# A nanobody against the antitoxin HicB

The site on HicB posed a mixed chemical problem. Acidic side chains lay along a helix and in nearby loops, interspersed with valines, leucines and a tryptophan, so a binder had to cover nonpolar surface while accommodating the charges beside it. The target came from Chromatiales and may represent one domain of the protein. The binder was a nanobody of 116 residues.

Target sequence: MNVNCYIYQITWSPEDDAYLGRCVEFPALSWLASTPEEALLGIRQVIADVIADLEINAESIPEPVDKKHYCKAA

Starting binder: QVQLVESGGGLVQPGGRLRLSCAASGFTGRILLWQWYRQSPGTERELVAAIFSFIGRTDYGDSVKGRFTISRDNAKTTVYLEMNSLKPEDTATYYCSASDLDDEYWGRGTQVTVSS

Here is the predicted structure of the unmutated complex.
């Protein structure tokens, strides 16, 4: 699964005084970092590691919700 | 009902050590990610450490690298934080979180105070 096909959101969190990386398709996962670049890289790596876990355990992987705008068609 | 309970906090001198535990109960899904956060009064919440439950990859905040170690015991549904070489700057309430695929859950926190 190409993790770049998912929808990532990077926002400033006033409560955390940090940038928060989130992914629409994996709403329970997030990553805090001091810069937006680090938050994006962090949440992308979280998603990659979670997908590896799901594959090893033969569990369903959430499908990208907007492949048209976030994923090159095969 | 999902519950996360942190324990192991307390008062310790600079240079000391503590081991925190966070035990989870009531999960219906498989835990994928454990995290420890900390927050001092009037300051931001800071990521301390993370561990991916199955693959075991870890990550640490820059301020704690080399001093803290995160680990987990999947059979006990528990995550640990071993804290060494503690500094006054490490004084905070420490919270654990656990995420399955659908939801993120938080504990109520345990206080760590590093003072002479």
């Amino acid at each position: 699964m190409n993790v770049n096909c998912y929808i990532y959101q990077i926002t400033w969190s006033p409560e955390d005084d940090a940038y928060l990386g989130r992914c629409v398709e994996f709403p329970a996962l997030s990553w805090l970092a001091s810069t937006p670049e680090e938050a994006l890289l962090g949440i992308r790596q979280v998603i990659a590691d979670v997908i590896a876990d799901l594959e090893i355990n033969a569990e369903s992987i959430p499908e990208p919700v907007d492949k048209k705008h976030y994923c090159k068609a095969a | 009902q999902v519950q996360l309970v942190e324990s192991g906090g307390g008062l310790v001198q600079p240079g000391g050590r503590l081991r925190l535990s966070c035990a989870a109960s009531g999960f219906t899904g498989r835990i994928l990610l454990w995290q420890w956060y900390r927050q001092s009064p009037g300051t931001e919440r800071e990521l301390v450490a993370a561990i991916f439950s199955f693959i075991g990859r870890t990550d640490y905040g820059d301020s704690v690298k080399g001093r803290f170690t995160i680990s987990r015991d999947n059979a006990k549904t528990t995550v640990y934080l071993e804290m060494n070489s503690l500094k006054p700057e490490d004084t905070a309430t420490y919270y654990c979180s656990a995420s399955d695929l659908d939801d993120e859950y938080w504990g109520r926190g345990t206080q760590v105070t590093v003072s002479s």

All structures and outcomes here were computed, with designs judged at the predicted interface, and none was measured. Numbering runs sequentially along each chain and follows no antibody scheme. Each variant was built on the baseline, the best design up to that point, and replaced it only by doing better.

## R to S at position 30

Swapping R to S at position 30 in CDR1 left the baseline as the better predicted binder. The arginine had formed salt bridges with target D53 and E59 and rested against N57. Serine hydrogen-bonded to N57 and E59 but could not pair charges. Packing and backbone hydrogen bonds gained elsewhere apparently did not offset this, and binder L33, Y37 and R45 also lost packing.

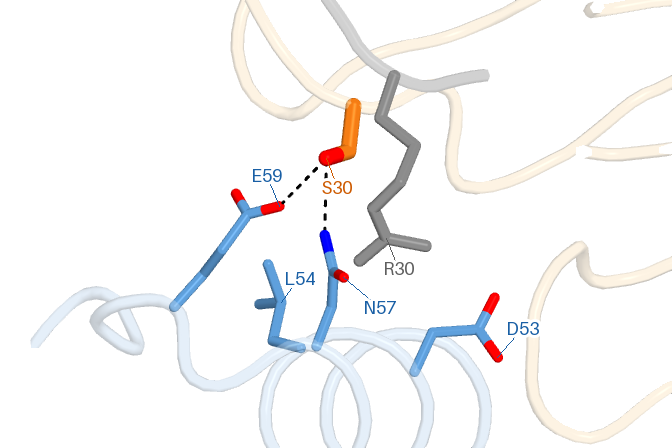
R to S at position 30 near target D53, L54, N57 and E59, with the old side chain gray, the new one orange and target residues blue. Each close-up shows one of several predicted models, with close polar atoms joined by dashes; the discussion ignores those that don't recur across predictions.

## F to G at position 54

With F to G at position 54 in CDR2, the binder was expected to bind more tightly. Phenylalanine had packed against D53 and I56 on the target helix, whereas glycine hydrogen-bonded to D53 through the backbone. Removing the ring may have let the loop settle more comfortably against the helix. This variant became the baseline.

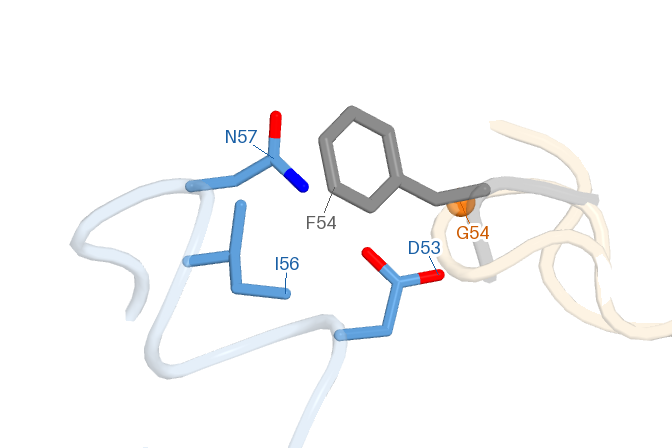
F to G at position 54, with target D53, I56 and N57.

## L to I at position 32

With L to I at position 32 in CDR1, the modelled hold on the target loosened sharply. Both isomers packed against target V50, and binder I55 even gained contact with target I56, so the contacts did not explain the loss. Isoleucine branches closer to the backbone, which may have suited this spot poorly.

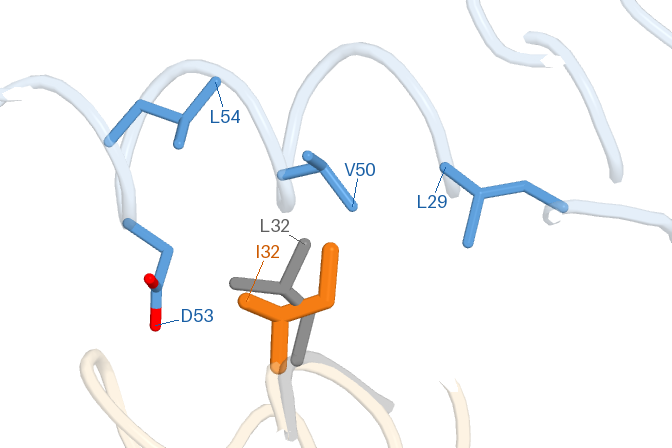
L to I at position 32, with target L29, V50, D53 and L54.

## D to K at position 59

For predicted binding, D to K at position 59 in CDR2 was highly detrimental. Aspartate had lain against target W31. Lysine packed against target Q45 instead, and binder L32 lost its contact with target V50. A positive charge might seem suited to an acidic target, but this one found no salt bridge and gave up the tryptophan contact.

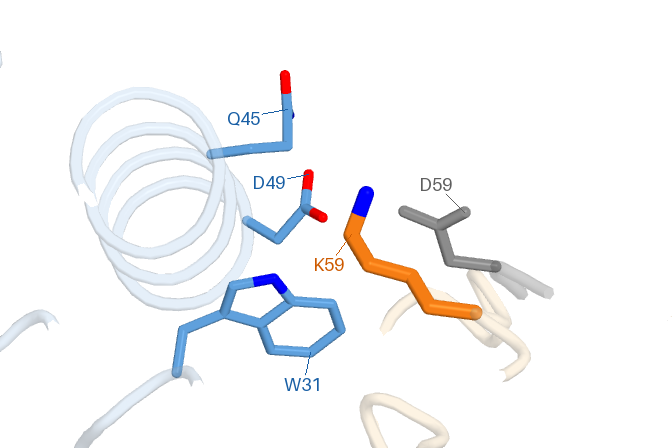
D to K at position 59, with target W31, Q45 and D49.

## R to L at position 30

Predicted binding under R to L at position 30 was severely impaired. The variant had no reliable docked arrangement, so its contacts could not be read. Leucine has neither charge nor side-chain hydrogen-bonding groups, which probably made it a poor replacement for an arginine paired with target D53 and E59.

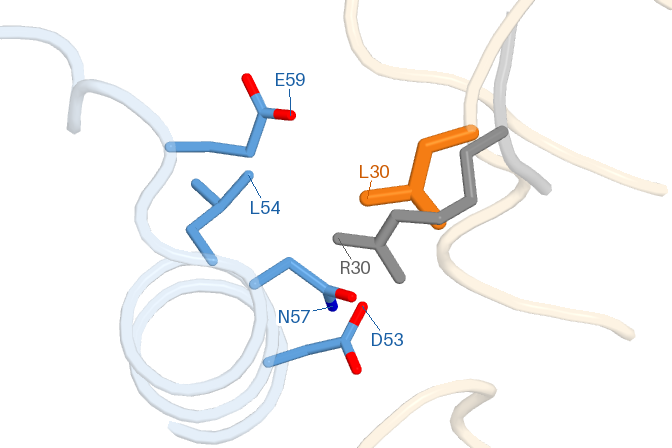
R to L at position 30, with target D53, L54, N57 and E59.

## D to G at position 103

Once D to G at position 103 in CDR3 went ahead, the baseline was outperformed as a predicted binder. Both residues only grazed target A28, leaving no clear explanation in the contacts. Extra loop flexibility or the removal of a negative charge near an acidic target may have helped. The swap was carried forward alongside G54.

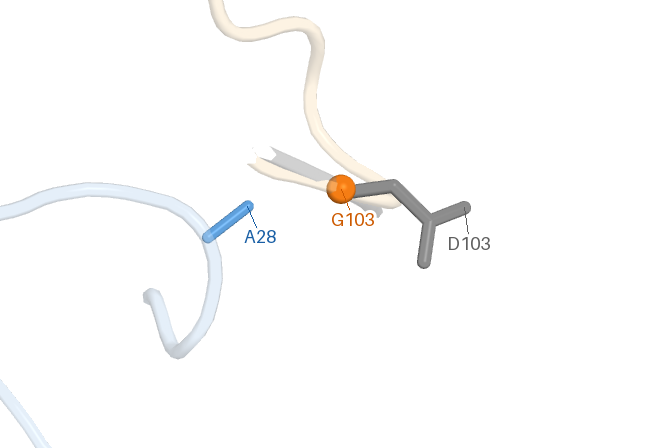
D to G at position 103, with target A28.

## A to K at position 50

With A to K at position 50 in CDR2, the binder was expected to bind far less tightly. Lysine touched target W31, as alanine had. However, binder Y37 lost both its packing and its hydrogen bond with target L32, and the binder's own L32 left target V50. The long, charged side chain probably disturbed a close fit against the target strand.

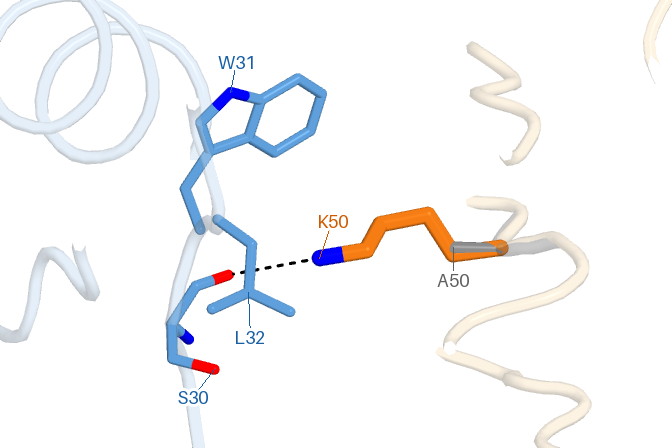
A to K at position 50, with the old binder laid onto the new pose and target S30, W31 and L32 drawn.

## L to F at position 33, G to K at 54 and S to D at 99

With L to F at position 33, G to K at 54 and S to D at 99, the predicted hold loosened greatly, and no dependable pose emerged. In the baseline, L33 had packed against target V46, G54 had sat at the edge of target D53, and S99 had hydrogen-bonded to the backbone of target A28. The swaps added bulk or charge in all three CDRs, and their effects could not be separated.

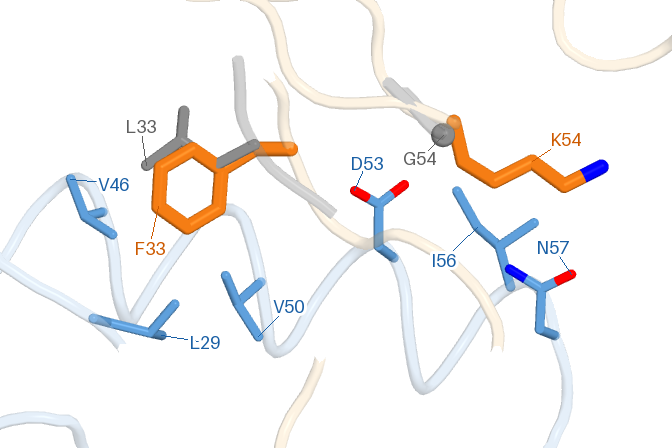
L to F at position 33 and G to K at 54, with target L29, V46, V50, D53, I56 and N57.

## G to S at position 54

As far as computed binding went, G to S at position 54 was strongly detrimental. Glycine had only brushed target D53 in this baseline. Serine packed against it, kept close through a backbone hydrogen bond, and added hydrogen bonds to D53 and N57. Yet binder Y37 lost its bond to the backbone of target L32. Even a small side chain here may have shifted the binder at a cost to the rest of the interface.

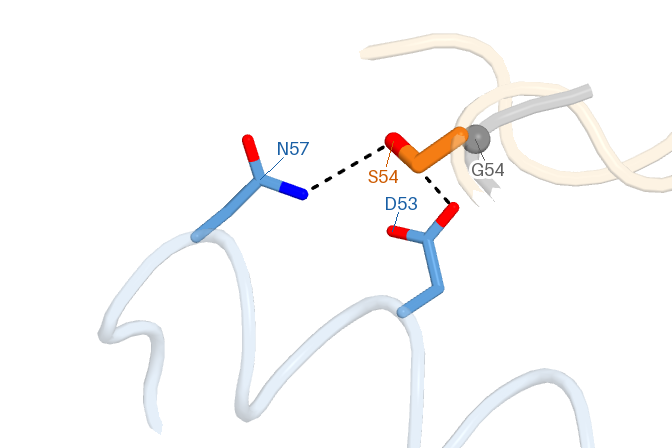
G to S at position 54, with target D53 and N57.

## W to T at position 34, F to M at 52 and E to Q at 104

Predicted binding improved under W to T at position 34, F to M at 52 and E to Q at 104. Position 34 had no consistent target contact before or after. At 52, phenylalanine had covered target V46, D49 and V50, while methionine packed only against D49. Glutamine at 104 kept glutamate's hydrogen bond to target S30, shed the negative charge and added packing against A28.

Binder Q35 also gained a hydrogen bond to the backbone of target S30, and framework E44 gained a backbone hydrogen bond with target D17. No single swap could be credited, and all three entered the baseline.

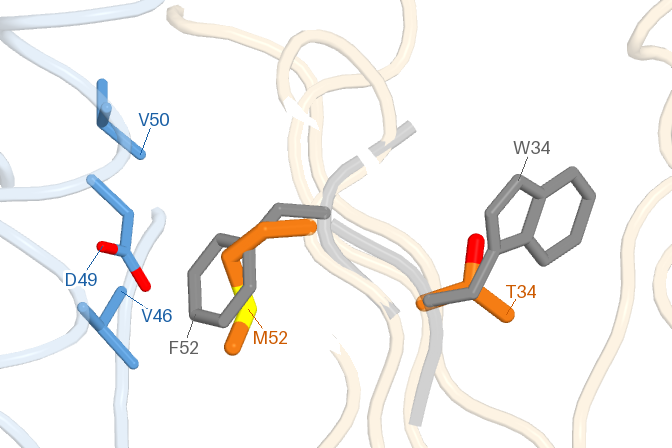
F to M at position 52 and W to T at 34, with target V46, D49 and V50.

## R to T at position 30

When R to T at position 30 was applied, the baseline remained by far the better predicted binder. Threonine offered a hydrogen bond to target E59 in place of arginine's salt bridges to D53 and E59 and its packing on N57. Binder E44 also lost its bond with target D17. A short, neutral side chain apparently could not serve both acids.

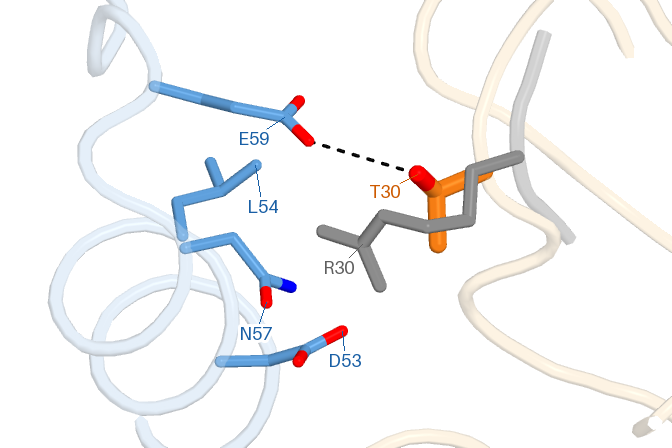
R to T at position 30, with target D53, L54, N57 and E59.

## M to F at position 52, G to S at 54 and I to S at 55

With M to F at position 52, G to S at 54 and I to S at 55, the binder was expected to bind less tightly. Phenylalanine added packing against target V46, and serine at 54 again hydrogen-bonded to target D53 and N57. Serine at 55 gave up isoleucine's contacts with target D49, A52 and D53, while binder L33 and R57 also lost packing. The loss was milder than for the earlier lone swap at 54, suggesting that its cost depended on the surrounding residues.

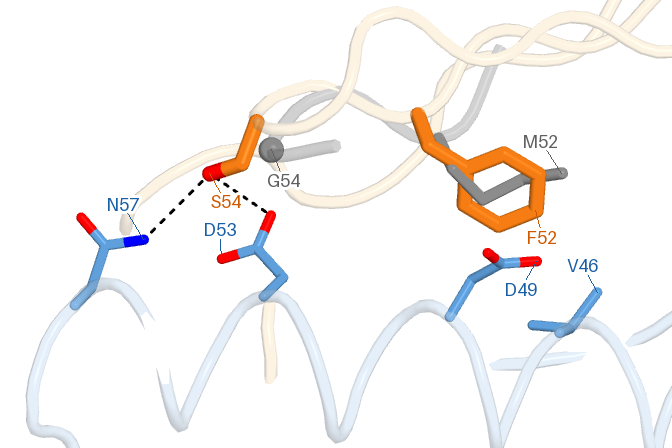
M to F at position 52 and G to S at 54, with target V46, D49, D53 and N57.

## I to N at position 55

With I to N at position 55 in CDR2, the modelled hold was essentially unchanged. Isoleucine's packing against target D49, A52 and D53 gave way to a hydrogen bond with D49. On this partly polar stretch of helix, the two kinds of contact seemed to be worth about the same. The baseline kept isoleucine.

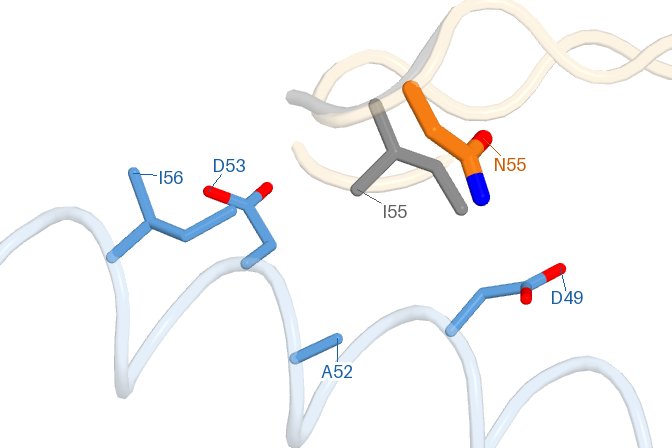
I to N at position 55, with target D49, A52, D53 and I56.

## L to T at position 32

In terms of predicted binding, L to T at position 32 was detrimental. Leucine had packed against target V50, but the shorter threonine only skimmed L29, V50 and D53. Binder G54 lost its backbone bond with target D53, and L101 left target F26. Threonine and isoleucine both branch near the backbone, so leucine's shape may have mattered, although the contacts did not show why isoleucine fared worse.

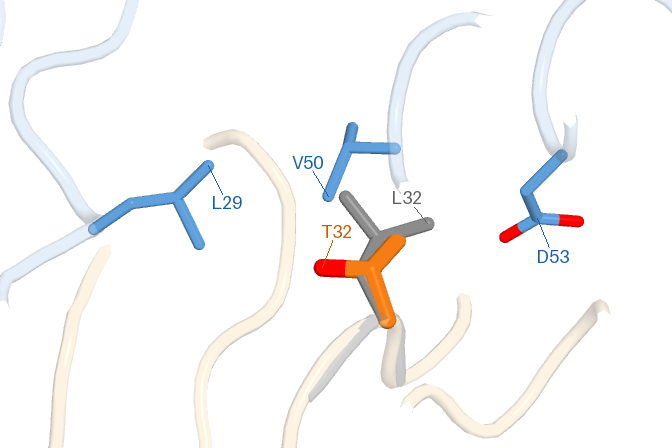
L to T at position 32, with target L29, V50 and D53.

## R to H at position 30, I to R at 55 and Q to Y at 104

Computed binding was greatly impaired under R to H at position 30, I to R at 55 and Q to Y at 104. Histidine hydrogen-bonded to target D53, N57 and E59 but made no salt bridges. Arginine at 55 scarcely reached target A52, and tyrosine lost glutamine's bond to target S30. Binder L101 gained packing against target L54, but Q35, Y37 and E44 all lost hydrogen bonds. The damage could not be assigned to one swap.

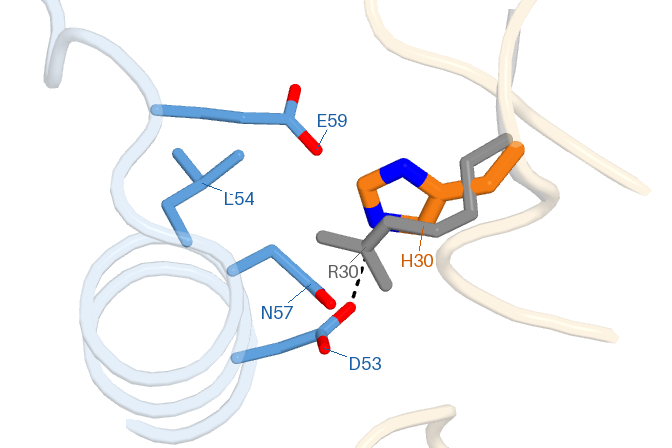
R to H at position 30, with target D53, L54, N57 and E59.

## L to F at position 33, L to V at 101 and Q to N at 104

After L to F at position 33, L to V at 101 and Q to N at 104, the baseline was still much the better predicted binder. Phenylalanine kept leucine's contacts with target L29 and V46 and added W31. The shorter CDR3 residues only grazed target A28, with position 101 losing target F26 and position 104 losing target S30. Binder Y37, G54 and I55 lost contacts too. Crowding at 33, reduced reach in CDR3, or both may have been responsible.

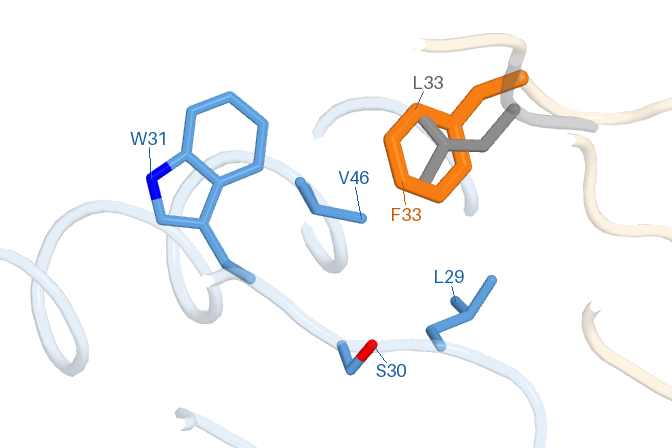
L to F at position 33, with target L29, S30, W31 and V46.

## D to V at position 102

With D to V at position 102 in CDR3, the binder was expected to bind about as tightly as before. Either residue made only marginal contact with target A28, consistent with a tolerant position at the rim. Removing a negative charge from this loop was therefore not enough in itself to help. The baseline kept aspartate.

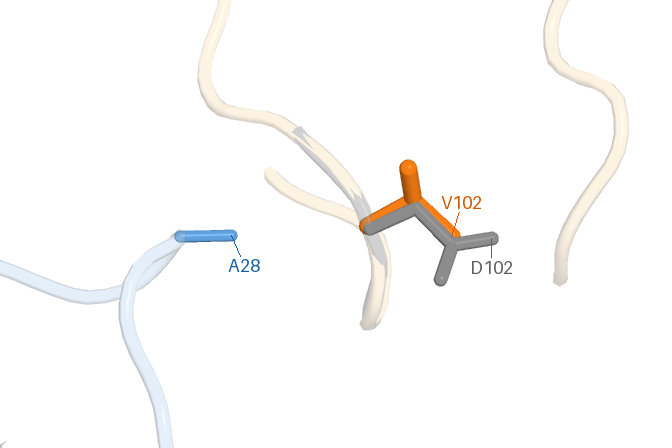
D to V at position 102, with target A28.

## R to H at position 30

With R to H at position 30 alone, the predicted hold loosened. Histidine hydrogen-bonded to target D53 and E59, but the salt bridges and the packing against N57 disappeared. Histidine is mostly uncharged at neutral pH, so reaching both acids was probably insufficient without a positive charge. The loss was smaller than in the earlier combination, implying that the swaps at 55 and 104 had added to it.

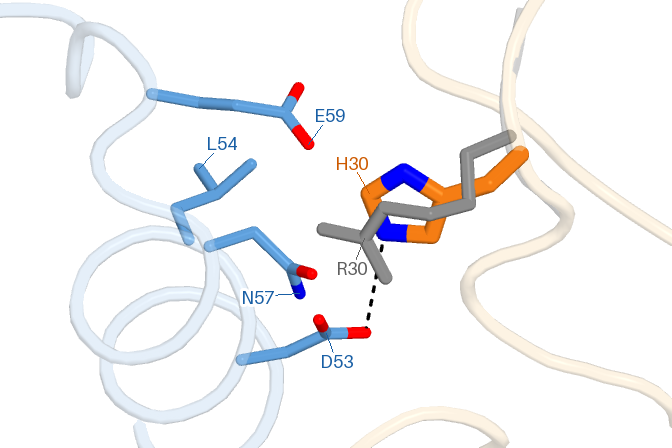
R to H at position 30, with target D53, L54, N57 and E59.

## Q to I at position 104

For modelled binding, Q to I at position 104 was detrimental. Glutamine had packed against target A28 and hydrogen-bonded to S30, whereas isoleucine made only a glancing contact with A28. Binder S99 picked up packing there, but L33, Y37 and E44 lost contacts. This target loop seemed to suit a side chain with both reach and a polar tip.

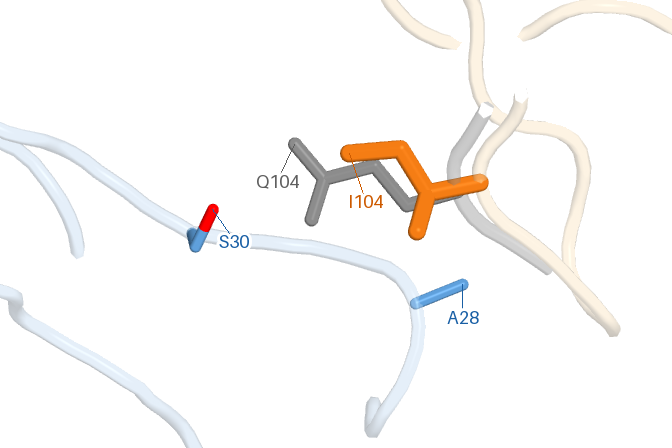
Q to I at position 104, with target A28 and S30.

## The final design

The best design overall carried W to T at position 34, F to M at 52, F to G at 54, D to G at 103 and E to Q at 104. It was predicted to bind far better than the start, and its interface was modelled with confidence.

Final binder: QVQLVESGGGLVQPGGRLRLSCAASGFTGRILLTQWYRQSPGTERELVAAIMSGIGRTDYGDSVKGRFTISRDNAKTTVYLEMNSLKPEDTATYYCSASDLDGQYWGRGTQVTVSS

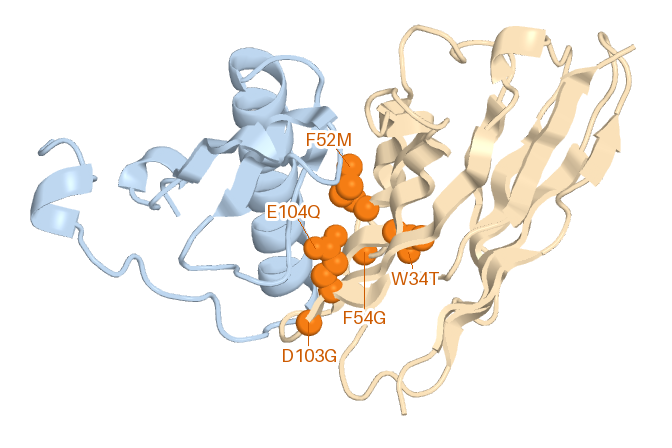
The final complex, with the target pale blue, the binder pale orange and the side chains that differ from the start shown as orange spheres.

## What the target wanted

Along the target helix, the predictions favored arginine at binder position 30, paired with target D53 and the nearby loop residue E59. Every replacement tried there fared worse. They also favored leucine at 32 against target V50 and glycine at 54 beside target D53. Binder R57 supplied a salt bridge to target D49, though it was never varied, and position 55 accepted either isoleucine's packing or asparagine's hydrogen bond.

Against target W31, the predictions favored alanine at binder position 50 and aspartate at 59 over lysine. Binder Y37 held target L32, and its hydrogen bond to that backbone vanished in several weaker variants. Framework Q39, E44 and R45 extended the interface to target D16 and D17. In CDR3, the preferred design had glycine at 103 and a long polar side chain at 104 reaching target S30, with S99 bonded to target A28 and L101 against target F26. The support for T34 and M52 came only as part of a combination.

The predictions argued against removing the charge at binder position 30, branching near the backbone at 32, placing a side chain at 54, and adding lysine at 50 or 59, where it found no acid to pair with. They favored designs that kept contacts across the helix, strand and loops together over those that gained local contacts while losing others.